The target is an ASCH domain-containing protein from Burkholderiaceae.

Target sequence: MTEDVEALVAELARRGVAVPAGNVRIGGFGDSEALSESLIACVLTGVKRGTCSLAWSWEADGEPLPRAGDIEIVLDWHGRPAAVLRTLDVRIVPFDQVTAEFAASEGEADLSLAHWQTEHWRFFTDECARIGRVADGTMPLVCETFALLHALARPPRCE

Starting minibinder sequence: MSEEEKKKLLEFVEEKVKELEKYGVDKENFLALANFFIEEMPKEDGDYEFVKEAIRNAAEGFIEIKKLEEAR

Every structure and outcome here is a computer prediction, with nothing measured in a lab.

Does the binder mutation L33I damage the interface? Yes, predicted binding suffers badly, so the starting design remains the reference, meaning the best design so far. L33 rests against the target's L148, and with isoleucine the binder has no reliable pose. Branching closer to the backbone may spoil the fit.

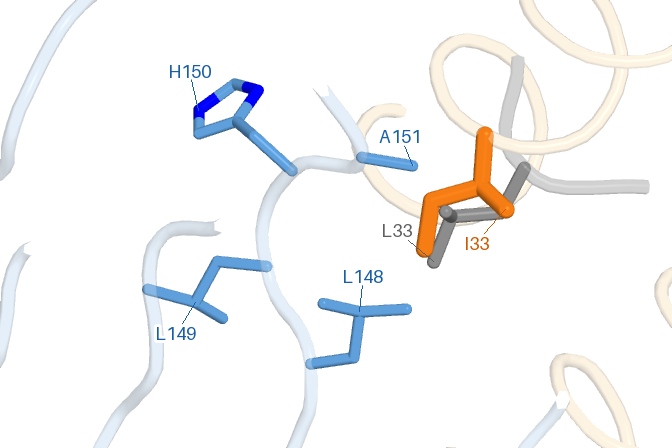
L33I beside target residues L148 to A151, with the old side chain gray, the new one orange and the target's residues blue. Dashes in these pictures mark polar contacts in a single prediction; the description keeps to bonds found in a majority of the models.

Does the binder attach better after L33H/E40Q? No, it is predicted to attach far less well. In the reference, L33 meets the target's L148 and E40 makes a backbone hydrogen bond with its R154. The variant cannot be placed with confidence. Polar histidine may be a poor partner for L148, though either mutation could be responsible.

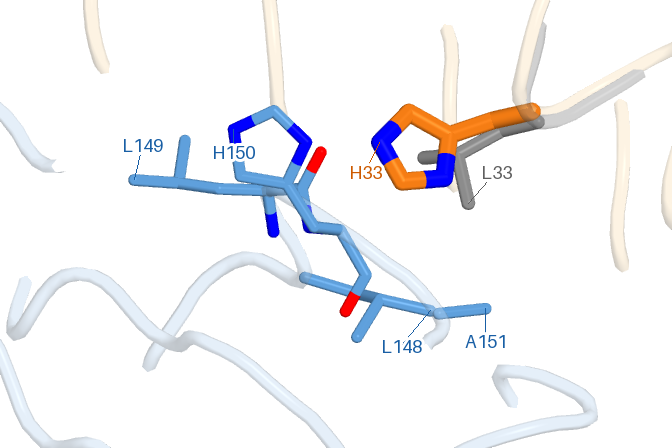
L33H, overlaid on the reference pose, near target residues L148 to A151.

Does L33F/P42G retain, exceed or fall short of the reference's binding? It is predicted to fall far short, with no dependable pose. Phenylalanine may be too bulky beside the target's L148. P42 only grazes the target's P155 and R157, but swapping rigid proline for glycine could loosen the binder's loop.

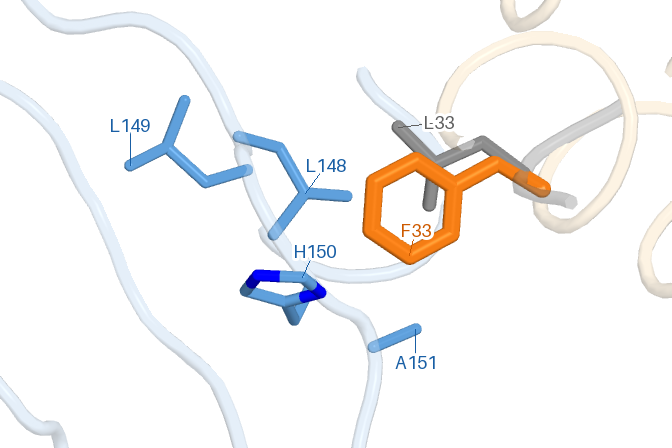
L33F, overlaid on the reference pose, with the target's L148 to A151.

Does E40D/I65V hurt the interface? No, predicted binding improves, and this variant becomes the reference. D40 forms a salt bridge with the target's R154, where E40 had a backbone hydrogen bond. V65 keeps isoleucine's contact with the target's R86 but gives up A147, and binder P42 gains the target's P156. The shorter acid may position its charge better, although the two mutations share the credit.

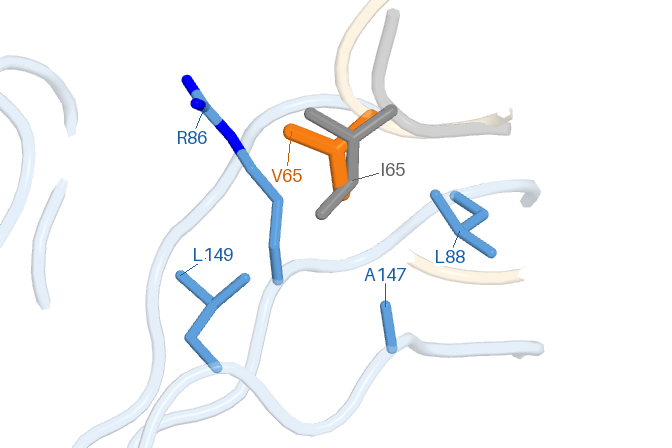
I65V among the target's R86, L88, A147 and L149.

Is attachment better with L33Y/R72D? No, it is predicted to be far worse. Replacing R72 should relieve repulsion from the target's R86, yet no convincing pose emerges. The likelier problem is a large tyrosine where L33 met the target's L148.

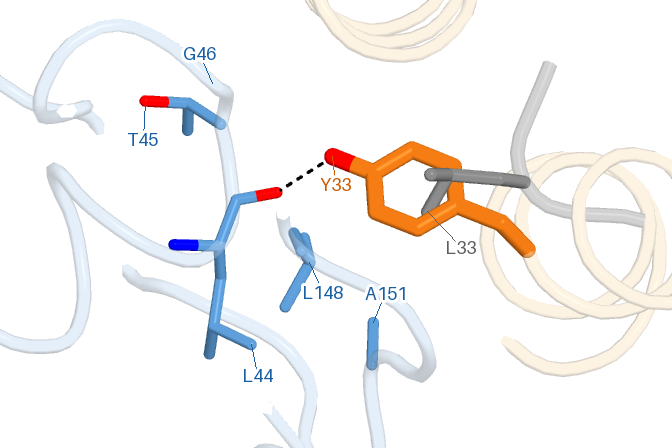
L33Y with the target's L44, T45, L148 and A151.

Does L33M match, beat or trail the reference? Its predicted binding trails far behind. Methionine is hydrophobic and flexible, but using it in place of leucine against the target's L148 leaves the pose uncertain. Shape seems to matter here as well as greasiness.

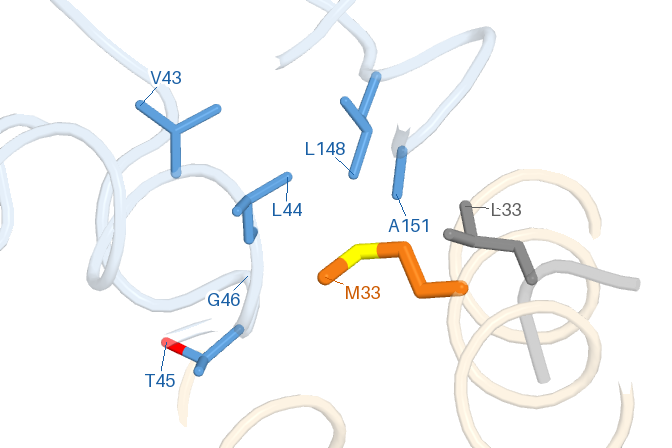
L33M near the target's V43 to G46, L148 and A151.

Does P42M/E69Y harm binding? Yes, severely, according to the prediction. P42 lies against the target's P155 and P156, while E69 forms a salt bridge with its R86. The variant has no trustworthy pose, perhaps because it gives up both a loop-stiffening ring and a complementary charge.

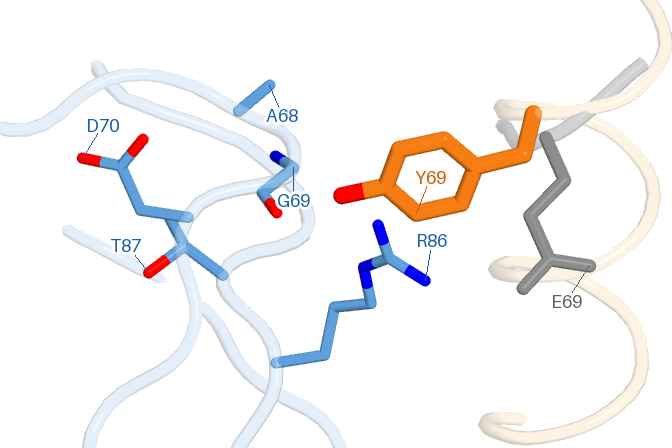
E69Y, overlaid on the reference pose, near the target's A68, D70 and R86.

Does F36W help the binder attach? No, modelled attachment is much poorer. F36 touches the target's A151 and P155, and tryptophan keeps both while adding A153 and R154. Binder P42, however, loses the target's P156. The larger ring might displace the nearby loop, but the contacts do not readily explain so large a drop.

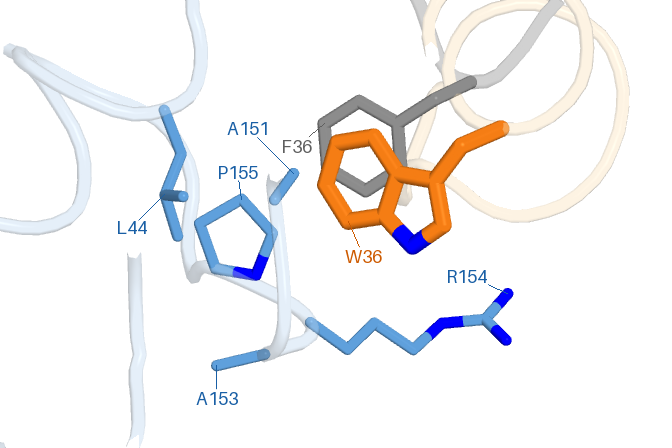
F36W beside the target's A151, A153, R154 and P155.

Does G61A/V65A keep, raise or lower binding? It lowers predicted binding sharply, leaving no reliable pose. G61 sits just within reach of the target's A147, and V65 leans on its R86. Alanine might crowd the first site, underfill the second, or both.

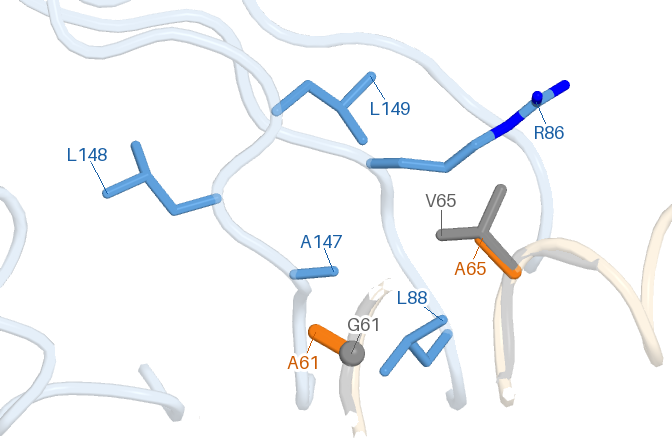
G61A/V65A, overlaid on the reference pose, with the target's R86, L88 and A147 to L149.

Does D40N weaken the interface? Yes, binding is expected to suffer. The salt bridge to the target's R154 gives way to a faint touch on R154 and P155. Binder F36 and F37 gain the target's A153 and L148 respectively, while P42 loses its contact with P156. Since asparagine is about the size of aspartate, the missing charge is the likely cause.

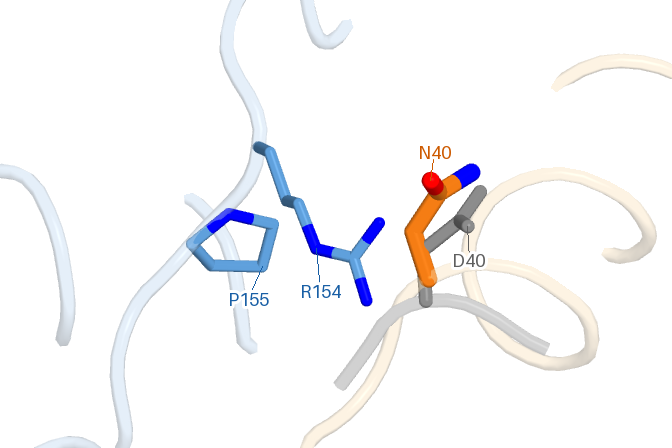
D40N next to the target's R154 and P155.

Does the binder hold on better with D45W/L68F? No, its predicted hold is far weaker. Binder D45 hydrogen-bonds to the backbone of the target's C158, and binder L68 rests on the target's A68. With both replaced by aromatics the pose is uncertain, so we cannot tell which ring is unwelcome.

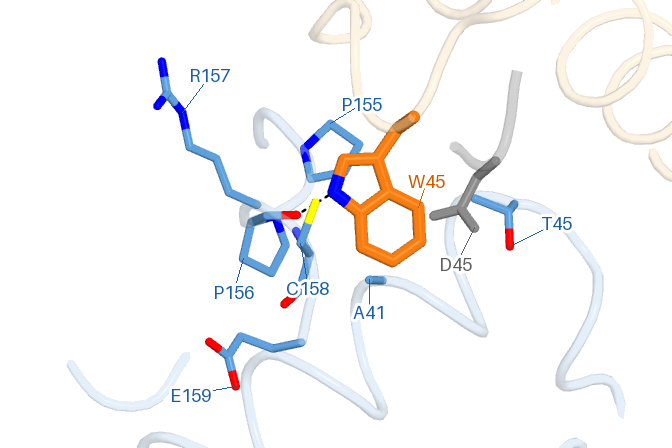
D45W with the target's T45 and P155 to E159.

Does F36K/D40Q retain, exceed or fall short of the reference's binding? It falls short in the prediction. K36 trades phenylalanine's packing on the target's A151 and P155 for a hydrogen bond to the A151 backbone. Q40 lies against the target's R154 and P155 without a salt bridge, and binder P42 loses the target's P156. The new contacts apparently do not repay those losses.

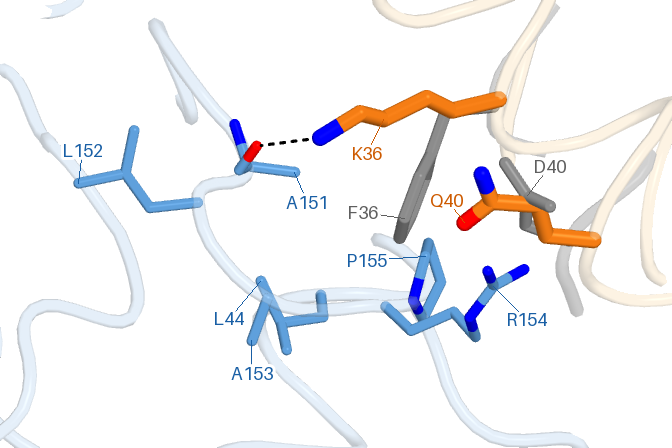
F36K/D40Q alongside the target's L44 and A151 to P155.

Does M41T/A54N damage the interface? Yes, computed binding drops steeply. M41 packs against the target's T45, which binder A54 also brushes. The variant cannot be placed reliably, suggesting that at least one of these positions suits a nonpolar side chain.

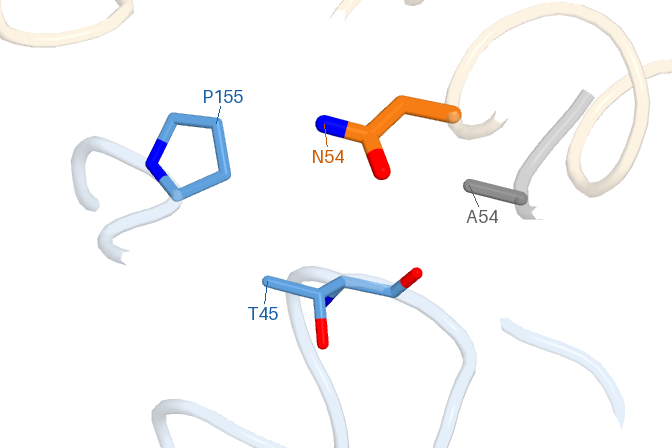
A54N near the target's T45 and P155.

Does the binder attach better after K7E/R72Q? Yes, it is predicted to, and both mutations join the reference. R72 sat near the target's positively charged R86, whereas neutral Q72 lightly touches its A68. Binder position 7 has no consistent target contact before or after, and F37 loses the target's T45. Relief of repulsion is a plausible explanation, but K7E may contribute indirectly.

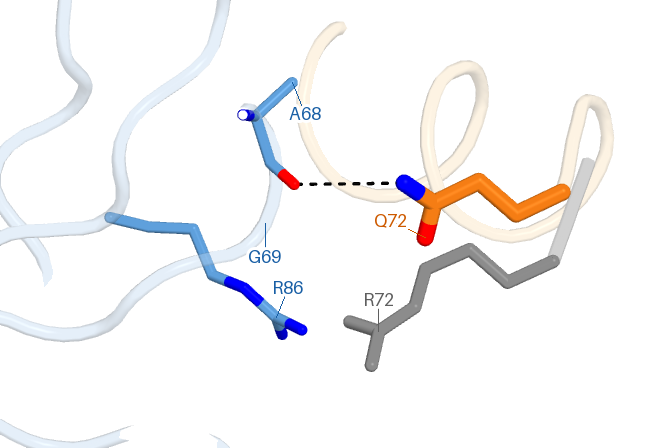
R72Q with the target's A68, G69 and R86.

Does L33Y/N57Q match, beat or trail the reference? Its modelled binding trails by a wide margin. L33 met the target's L148, while N57 hydrogen-bonded to its G46 backbone and lay against R49. The binder now adopts a different pose, with Y33 on the target's P94 and P140 and Q57 skimming its R91 and I92. The original site apparently cannot accommodate the pair.

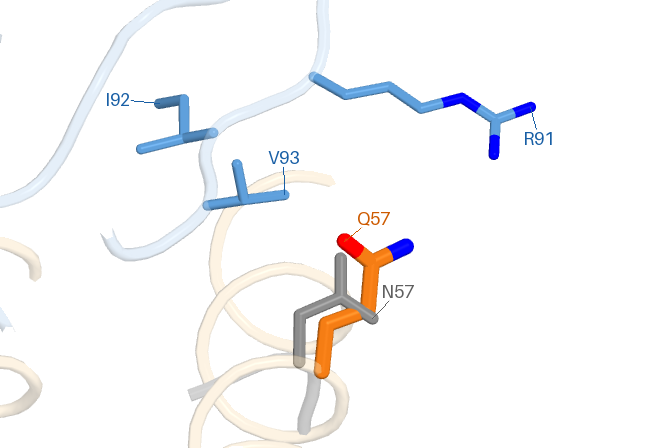
N57Q, with the old binder overlaid on the new pose, near the target's R91, I92 and V93.

Does L33K/D47N hurt binding? Yes, the predicted loss is large, and no dependable pose remains. Binder D47 has only a glancing contact with the target's R157, so suspicion falls mainly on putting a charged lysine where L33 met the target's L148.

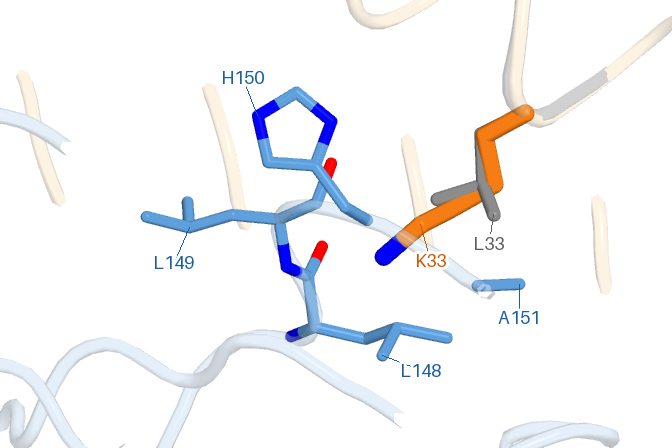
L33K, overlaid on the reference pose, beside the target's L148 to A151.

Is attachment better with F36R/F62L? No, it is expected to be worse. F36 covered the target's A151, A153 and R154, while arginine keeps only A151, adding a hydrogen bond to its backbone. L62 hardly reaches the target's L149, where F62 sat, and binder D40 stops packing against the target's R154. Losing either ring's broad surface could account for the decline.

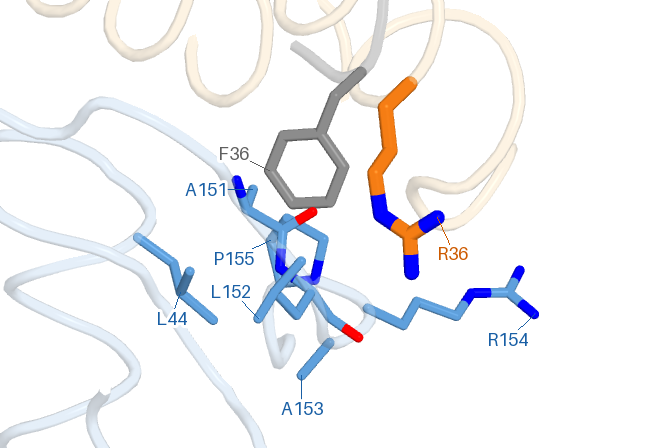
F36R with the target's L44 and A151 to P155.

Does D45Y keep, raise or lower binding? It raises predicted binding and becomes the reference. By this stage, binder D45 has no consistent target contact. Tyrosine packs against the target's T45, P155, R157 and C158 and hydrogen-bonds to the backbone of P156 and C158, so it seems to anchor this loop. Tryptophan here fared much worse, but it came with L68F in an earlier reference, so the two rings cannot be compared directly.

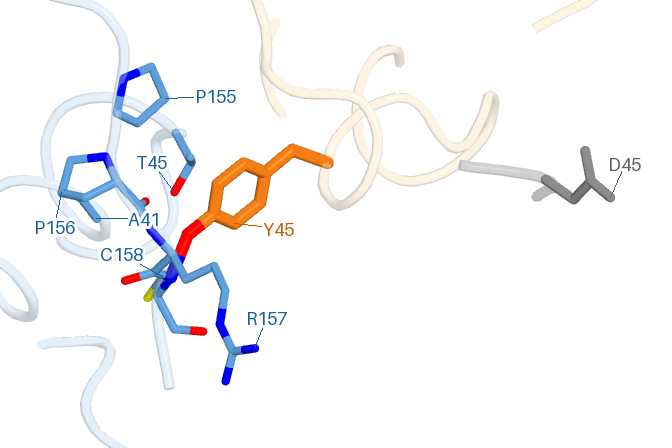
D45Y, with the old binder overlaid on the new pose, among the target's T45 and P155 to C158.

The best design overall carries K7E/E40D/D45Y/I65V/R72Q. It is predicted to bind far better than the start, with a confidently modelled interface.

Final sequence: MSEEEKEKLLEFVEEKVKELEKYGVDKENFLALANFFIEDMPKEYGDYEFVKEAIRNAAEGFIEVKKLEEAQ

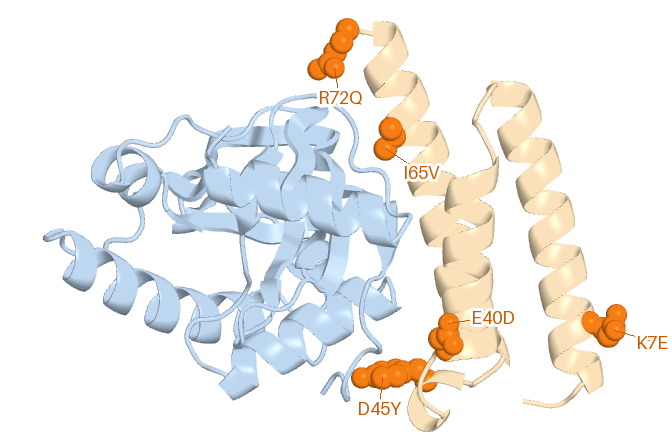
The final complex, with the target pale blue, the binder pale orange and the side chains that differ from the start as orange spheres.

So what does this target want? The predictions favor a hydrophobic face with leucine at binder position 33 against the target's L148, and phenylalanine at 36 against its A151, A153 and P155. The best design also keeps M41 and F50 on the target's T45, F62 on its L149, V65 on its R86 and L68 on its A68, though none was tested alone. Along the target's R154 to C158 loop, the predictions favor aspartate at 40, proline at 42 and tyrosine at 45. Aspartate beats asparagine at 40, even though the final model shows a backbone hydrogen bond to R154 in place of the salt bridge.

The favored designs also keep N57 bonded to the target's G46 backbone and E69 paired with its R86, and a neutral residue seems to suit position 72. Above all, the predictions argue against replacing L33, since every variant that did so fared far worse. They also discourage enlarging F36 or neutralizing D40 and, less certainly, putting a positive charge at 36 or near the target's R86.